User: The target is the CheY-P phosphatase CheX from Bacillales: MSVKESTHITELLNATIKSINNVITMGNTISKPAIVEHTLHLNYGVLIGFVGEIKGKLIITGELEVFSMIGEKLFGMPLEGEMLKSFTGELGNMIAGGISTDIGNQGVEIDITSPTIIEGDSVLSGYKKGIQLQVQLDEAHHFELSLLIDD

The starting nanobody is: EVQLVESGGGLVQPGGSLRLSCAASGFTLSNFAMSWVRQAPGKGLEWIGVIFTFGTIWYNPSLKSLVTISRDNSKNTLYLQMNSLRAEDTATYYCARHPSGRYDEENAGGIIWGQGTTVTVSS

Computed backbone of the complex, before any changes:
């Protein structure tokens, strides 16, 4: 993608950080962005596409226990099985939706696709740029959020 | 202004049924994951179930046989049908809207709660 897409990366990152903080209503620390170089390896997570003036994917990954902990905080009861997967999809939708709204308010129109749950040892490739944030919830628990940008 | 207003509570005999309503205003209900939660006198909150934006409905396993959650998008209203009510179902019942990011007001966060409607199950 052109210089225009490079200019929007900072806006996208800032919108992502804002959305994480609005959705994850428990204490957290968000890392500095890191480059995802060749491939992204994951075992469980959610994929949401974004289309429009920026094309790419949002990937949220982590251990099942981490998503269960987040869901328990939001719903007040343990989540497991199909309910945990439904929640993981909703979490992705919540975060991606916040990004879309915030960046749209800055004049960059994007829309999001329905969430796709990823289970099993998986490798994602084929993106032009990959940027990852680590969201630390406590000493033992974190998840990663990756922005995989197409050309 | 975002608001949730529960109604339909009252006194009911054991074995009876009630349908509670949660009228939403200021937002489109189907764009948000929505829950029913109850609080018995002197107790903590007990989660009843959630309807996710994609239509999946999940129930607290201990209550699944007693309740049905539904929504009517044309009326922007969430419902809780309760059957075979028992004294232990006496509680204040709340609906709750979970964050969406996509459809939230800027700087909105956390869960939005209704005022609650009280159900008393008594002989």
């Amino acid at each position: 993608m052109s210089v225009k897409e490079s200019t929007h990366i900072t806006e996208l990152l800032n919108a992502t950080i804002k959305s994480i903080n609005n959705v994850i209503t428990m204490g957290n620390t968000i890392s500095k962005p890191a480059i995802v170089e060749h491939t992204l390896h994951l075992n469980y997570g959610v994929l949401i596409g974004f289309v429009g003036e920026i094309k790419g994917k949002l990937i949220i990954t982590g251990e099942l226990e981490v998503f269960s902990m987040i869901g328990e905080k939001l719903f007040g009861m343990p989540l497991e099985g199909e309910m945990l997967k439904s929640f993981t999809g909703e979490l992705g939708n919540m975060i991606a939706g916040g990004i879309s709204t915030d960046i749209g308010n800055q004049g960059v129109e994007i829309d999001i696709t329905s969430p796709t749950i990823i289970e099993g040892d998986s490798v994602l490739s084929g993106y032009k740029k990959g940027i990852q944030l680590q969201v630390q919830l406590d000493e033992a628990h974190h998840f990663e959020l990756s922005l995989l940008i197409d050309d | 202004e975002v608001q949730l207003v529960e109604s339909g509570g009252g006194l009911v005999q054991p074995g009876g049924s009630l349908r509670l309503s949660c009228a939403a205003s200021g937002f489109t209900l189907s764009n948000f994951a929505m829950s029913w939660v109850r609080q018995a006198p002197g107790k903590g909150l007990e989660w009843i179930g959630v309807i996710f934006t994609f239509g999946t409905i999940w129930y607290n396993p201990s209550l699944k046989s007693l309740v049905t959650i539904s929504r009517d998008n044309s009326k922007n209203t969430l419902y809780l049908q309760m059957n075979s009510l028992r004294a232990e179902d006496t509680a204040t019942y709340y609906c709750a809207r979970h964050p969406s990011g996509r459809y939230d007001e800027e700087n909105a966060g956390g869960i939005i709660w209704g005022q609650g409607t009280t159900v008393t199950v008594s002989s």

How does it sit on CheX?

Reply: All structures and mutation effects here come from computational prediction, not measurement. Numbering is sequential along each chain, not by an antibody scheme.

In the binder's CDR2, F52 lies against target F75, S86, F87 and E90, T53 hydrogen-bonds to E90, F54 rests on P115, and W58 meets M83. Framework W47 covers target F75 and M77. In CDR3, H98 touches target F75, while R102 and E106 form salt bridges with target D111 and K18, respectively.

User: Would G101->L be preferred over this parent sequence for engaging the target?

Reply: No, the parent is predicted to bind better. In CDR3, G101 grazes target M94, G97, G98 and T101, and with leucine the binder has no reliable placement. There may be too little room for a large side chain.

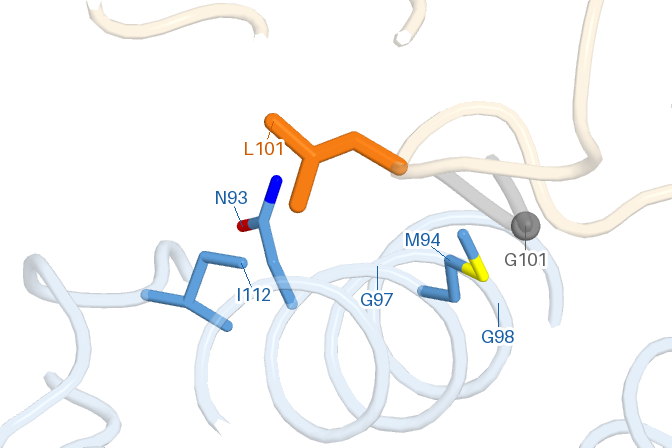
G101->L overlaid on the parent's pose, with the old residue gray, the new orange, and target M94, G97 and G98 blue. Dashes in these pictures mark polar contacts in a single prediction; a bond that most other predictions lack is treated as absent in the text.

User: Is F54->R predicted to bind more strongly?

Reply: No, predicted binding is far weaker. The binder's F54 ring rests on target P115, whereas the variant finds no convincing pose. A flexible, charged chain probably substitutes poorly for a flat face against proline.

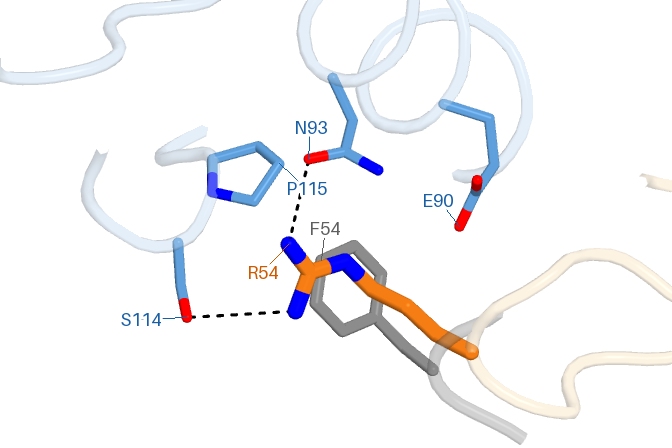
F54->R beside target E90, N93, S114 and P115.

User: Does F52->H with W58->K bind more tightly than the parent sequence?

Reply: No, less tightly, by prediction. Binder F52 and W58 together cover target F75, M83, S86, F87 and E90, and the pose becomes uncertain without them. Both replacements are more polar, but this round cannot separate their effects.

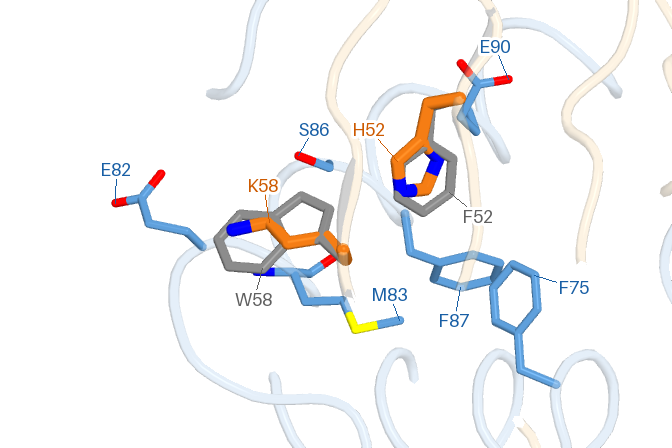
F52->H and W58->K overlaid on the parent's pose, near target F75, M83, S86 and E90.

User: Would T53->H be preferred?

Reply: No, the parent is expected to bind far better. Binder T53 holds target E90 through backbone and side-chain hydrogen bonds. Histidine gives no dependable pose, perhaps because its ring cannot reproduce the small hydroxyl's geometry.

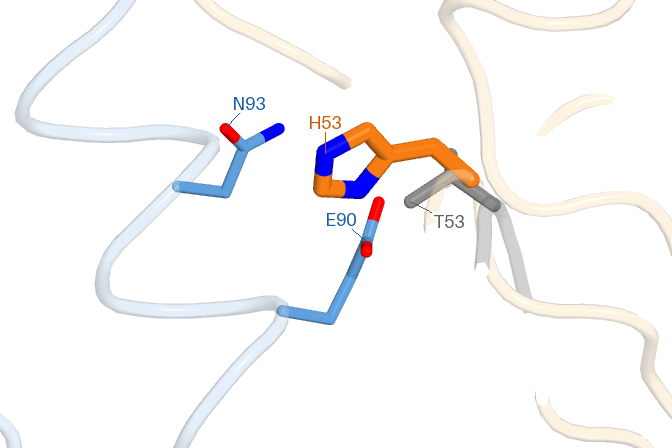
T53->H beside target E90 and N93.

User: Is T56->D predicted to bind more strongly?

Reply: Yes, predicted binding is stronger, and the mutation joins the parent sequence. In CDR2, T56 only brushes target S86, while aspartate packs against it and forms a hydrogen bond. A carboxylate is a good acceptor for a serine hydroxyl, which may explain the gain. Binder A33 also picks up target F75, while binder N60 leaves M77.

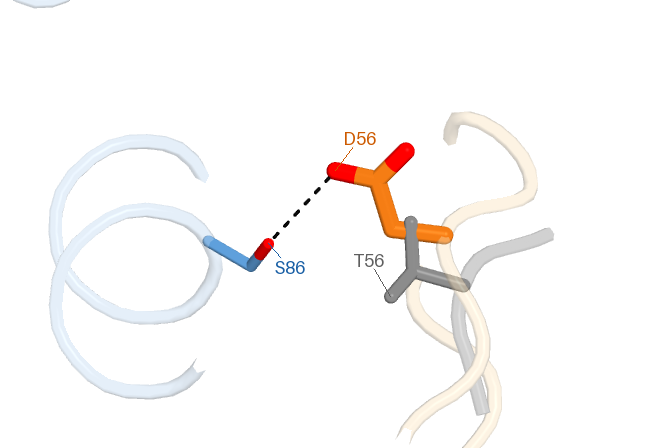
T56->D beside target S86.

User: Does W58->K with H98->F bind more tightly?

Reply: Yes, more tightly in the prediction, so both carry forward. In the current parent, W58 lies along target E82, M83 and S86. Lysine keeps that packing and loses a hydrogen bond to S86, though its charge may suit E82. Binder F98 retains target F75 and adds M77.

Elsewhere, binder V50 moves from target F75 to M83, F52 also reaches M83, and T53 gains a hydrogen bond to N93. Neither mutation can take the credit alone.

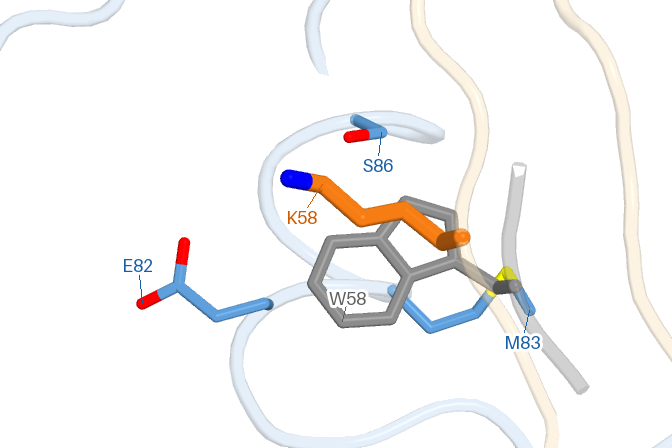
W58->K beside target E82, M83 and S86.

User: Would F54->A be preferred over this parent?

Reply: No, the parent's computed binding is far better. Binder F54 now spans target S86, G89, E90 and P115. Alanine's methyl group probably cannot cover that surface, and no reliable pose emerges.

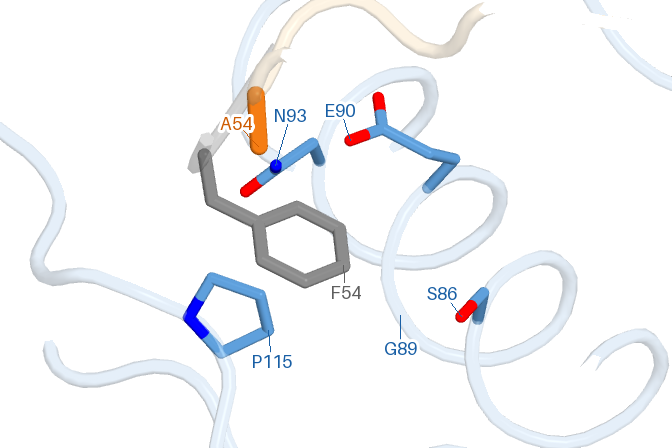
F54->A beside target S86, G89, E90 and P115.

User: Is F98->N predicted to bind more strongly?

Reply: Yes, it appears stronger in the prediction and becomes the parent sequence. Binder N98 keeps target F75 but releases M77, which framework V37 and L45 now contact. Binder W47 gains a hydrogen bond to the target's P78 backbone, while F52 loses M83. The smaller, polar residue may let this target loop settle against the framework.

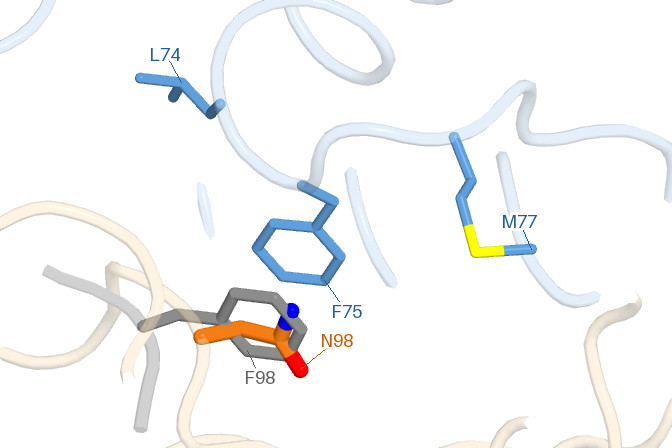
F98->N beside target L74, F75 and M77.

User: Does K58->H with Y103->P bind more tightly?

Reply: No, it is modelled as binding far less tightly. Binder H58 trades packing on target E82 for a hydrogen bond to S86. In CDR3, Y103 has no consistent partner, whereas proline meets target T101 and D102.

The binder shifts, with its G101 hydrogen-bonding to target N22 and M94, and its R102 to T101. Meanwhile, framework V37 and L45 lose target M77, and W47 loses F75. Those hydrophobic losses plausibly outweigh the new bonds.

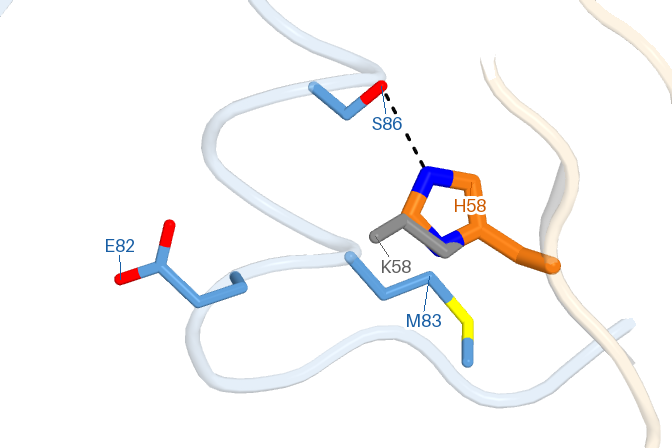
K58->H near target E82, M83 and S86, with the parent overlaid on the new pose.

User: Would F52->L be preferred?

Reply: No, the parent is predicted to bind far better. Binder F52 sits among target F75, S86, F87 and E90, and leucine leaves the placement unresolved. This site seems to need an aromatic ring's size and shape as well as hydrophobicity.

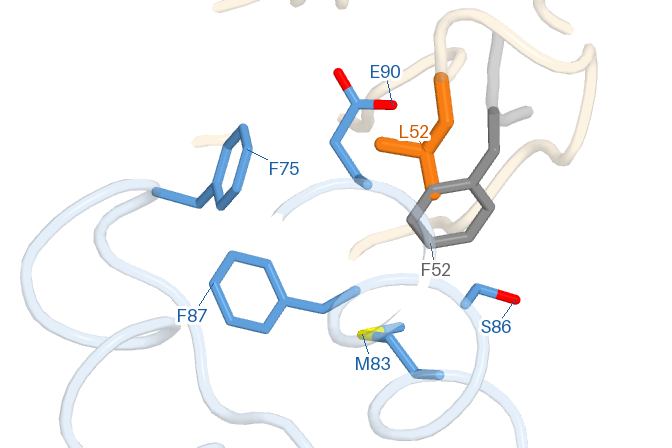
F52->L beside target F75, S86, F87 and E90.

User: Is F54->L predicted to bind more strongly?

Reply: No, it is expected to bind far more weakly, with no trustworthy pose. Branched leucine probably cannot lie across target S86, G89, E90 and P115 as the flat ring does.

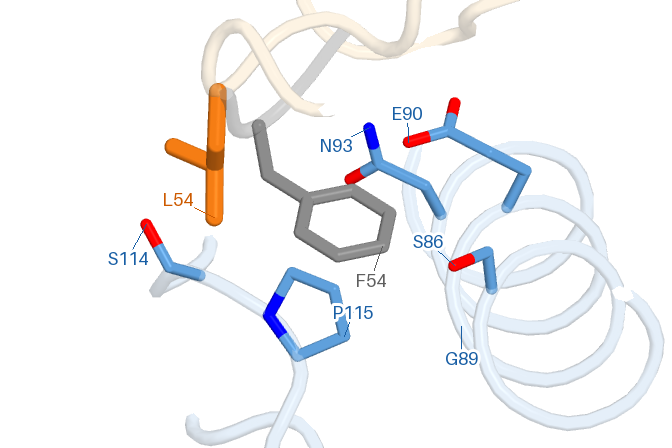
F54->L beside target S86, G89, E90 and P115.

User: Does D56->Y with R102->L bind more tightly?

Reply: No, far less tightly, by computation. Binder D56 hydrogen-bonds to target S86, while R102 pairs with target D111 and lies against G97 and I112. The variant cannot be placed with confidence, and either mutation could be responsible.

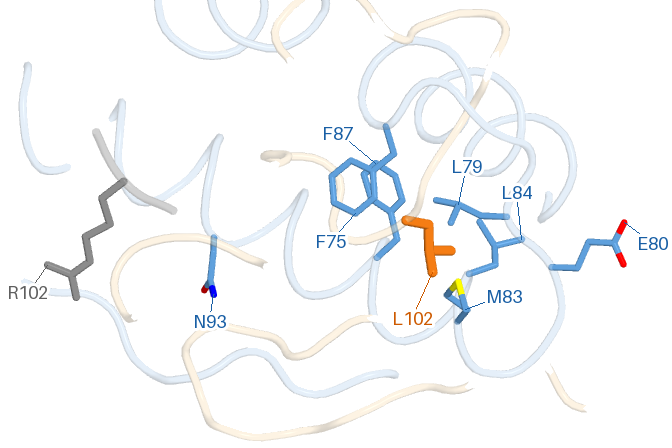
R102->L overlaid on the parent's pose, with target F75, M83, F87 and N93.

User: Would F54->A be preferred now that the parent carries N98?

Reply: No, predictions again favor the parent by far. The ring covering target S86, G89, E90 and P115 is gone and the pose is uncertain, suggesting that N98 cannot compensate.

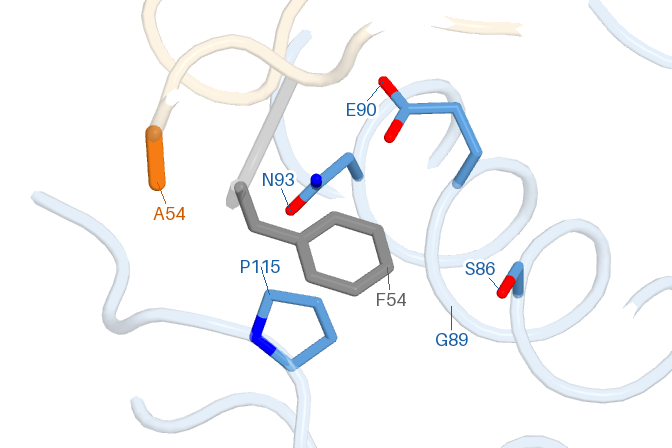
F54->A with target S86, G89, E90, N93 and P115.

User: Is Y59->L predicted to bind more strongly?

Reply: No, computed binding is far weaker. Either residue at this CDR2 position only skims target M83, so its direct contacts do not explain the result. Binder V37 and L45 lose target M77, and W47 loses F75, so the tyrosine may support the binder's own shape.

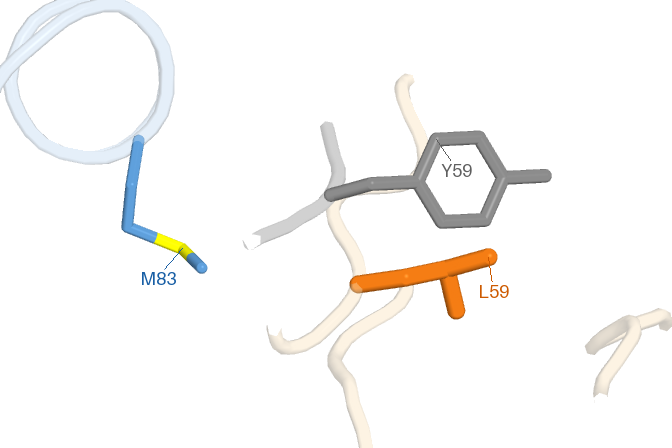
Y59->L beside target M83.

User: Does R102->L alone bind more tightly?

Reply: No, it is predicted to bind far less tightly, with no settled pose. Leucine might mimic arginine's packing on target G97 and I112, but cannot form the salt bridge to D111. This mutation could by itself account for the result with D56->Y, whose own effect remains unknown.

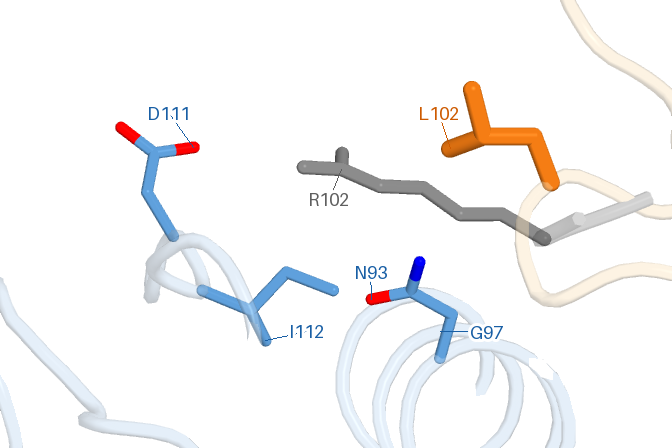
R102->L beside target G97, D111 and I112.

User: Would N98->L with G101->Y be preferred?

Reply: No, the parent is expected to bind far better. Binder L98 still touches target F75. Binder G101 has a backbone hydrogen bond to target E90, whereas tyrosine reaches target N22, V23 and T25 instead. The framework contacts of V37 and L45 with M77, and W47 with F75, disappear. Added bulk may disturb the fit, though neither mutation is isolated.

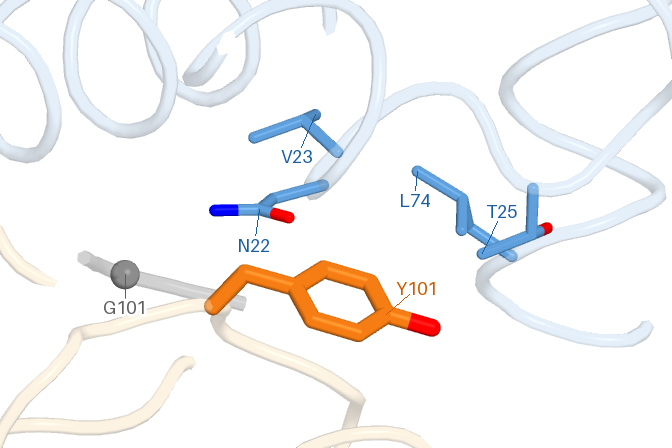
G101->Y near target N22, V23 and T25, with the parent overlaid on the new pose.

User: Is K58->H alone predicted to bind more strongly?

Reply: No, predicted binding is weaker. Histidine keeps target E82 and M83 and hydrogen-bonds to S86, while binder F52 gains M83 and F54 gains N93. However, the same framework contacts with target M77 and F75 are lost. The drop is smaller than with Y103->P included, suggesting that proline adds its own cost.

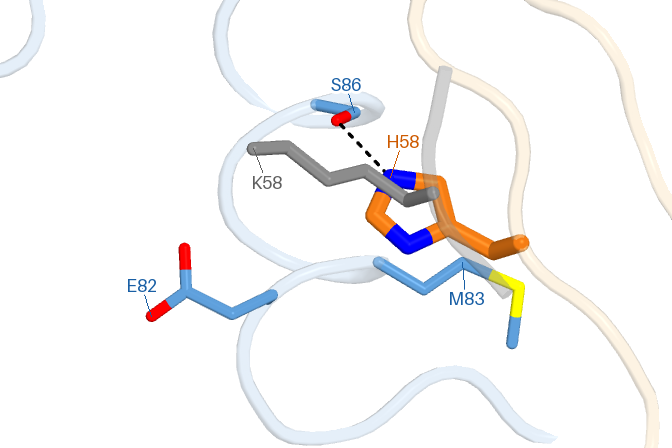
K58->H beside target E82, M83 and S86.

User: Does F54->Y bind more tightly?

Reply: No, about as tightly in the prediction, so the parent keeps F54. Tyrosine preserves packing on target G89, E90 and P115 and hydrogen-bonds to the S86 backbone, while binder P99 loses target F75. The shared ring appears to be what matters.

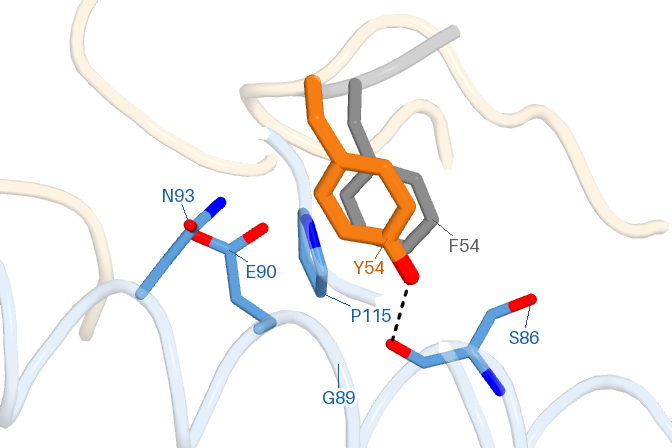
F54->Y beside target S86, G89, E90 and P115.

User: Which design ranks best overall?

Reply: The one carrying T56->D, W58->K and H98->N, which is predicted to bind far better than the start and has a confidently modelled interface: EVQLVESGGGLVQPGGSLRLSCAASGFTLSNFAMSWVRQAPGKGLEWIGVIFTFGDIKYNPSLKSLVTISRDNSKNTLYLQMNSLRAEDTATYYCARNPSGRYDEENAGGIIWGQGTTVTVSS

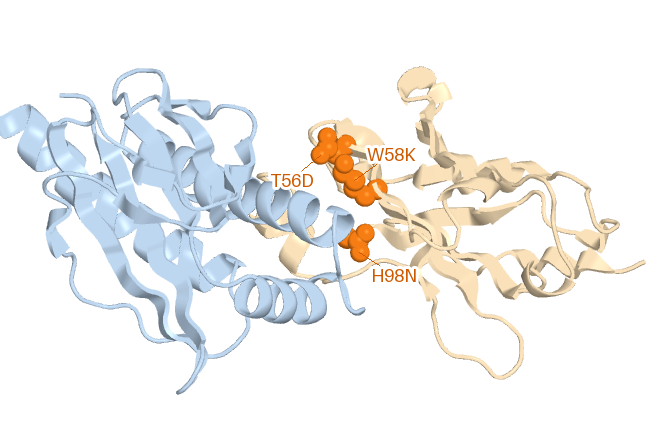
The final complex, with CheX pale blue, the nanobody pale orange, and side chains that differ from the start as orange spheres.

User: What does this target want from a binder?

Reply: The predictions favor aromatic rings against the target's S86 to E90 helical stretch: phenylalanine at binder position 52, and phenylalanine or tyrosine at 54. Around them, they favor matched polar partners: binder T53 for target E90 and N93, D56 for S86, and R102 for D111. Lysine is preferred over histidine at 58, beside target E82.

Target F75 and M77 appear best served by the binder's hydrophobic V37, L45 and W47, with asparagine rather than phenylalanine at 98. The predictions also favor keeping binder Y59 and a small G101. They argue against removing the rings at 52 or 54, enlarging 53 or 101, losing the charge at 102, or gaining hydrogen bonds at the expense of framework packing.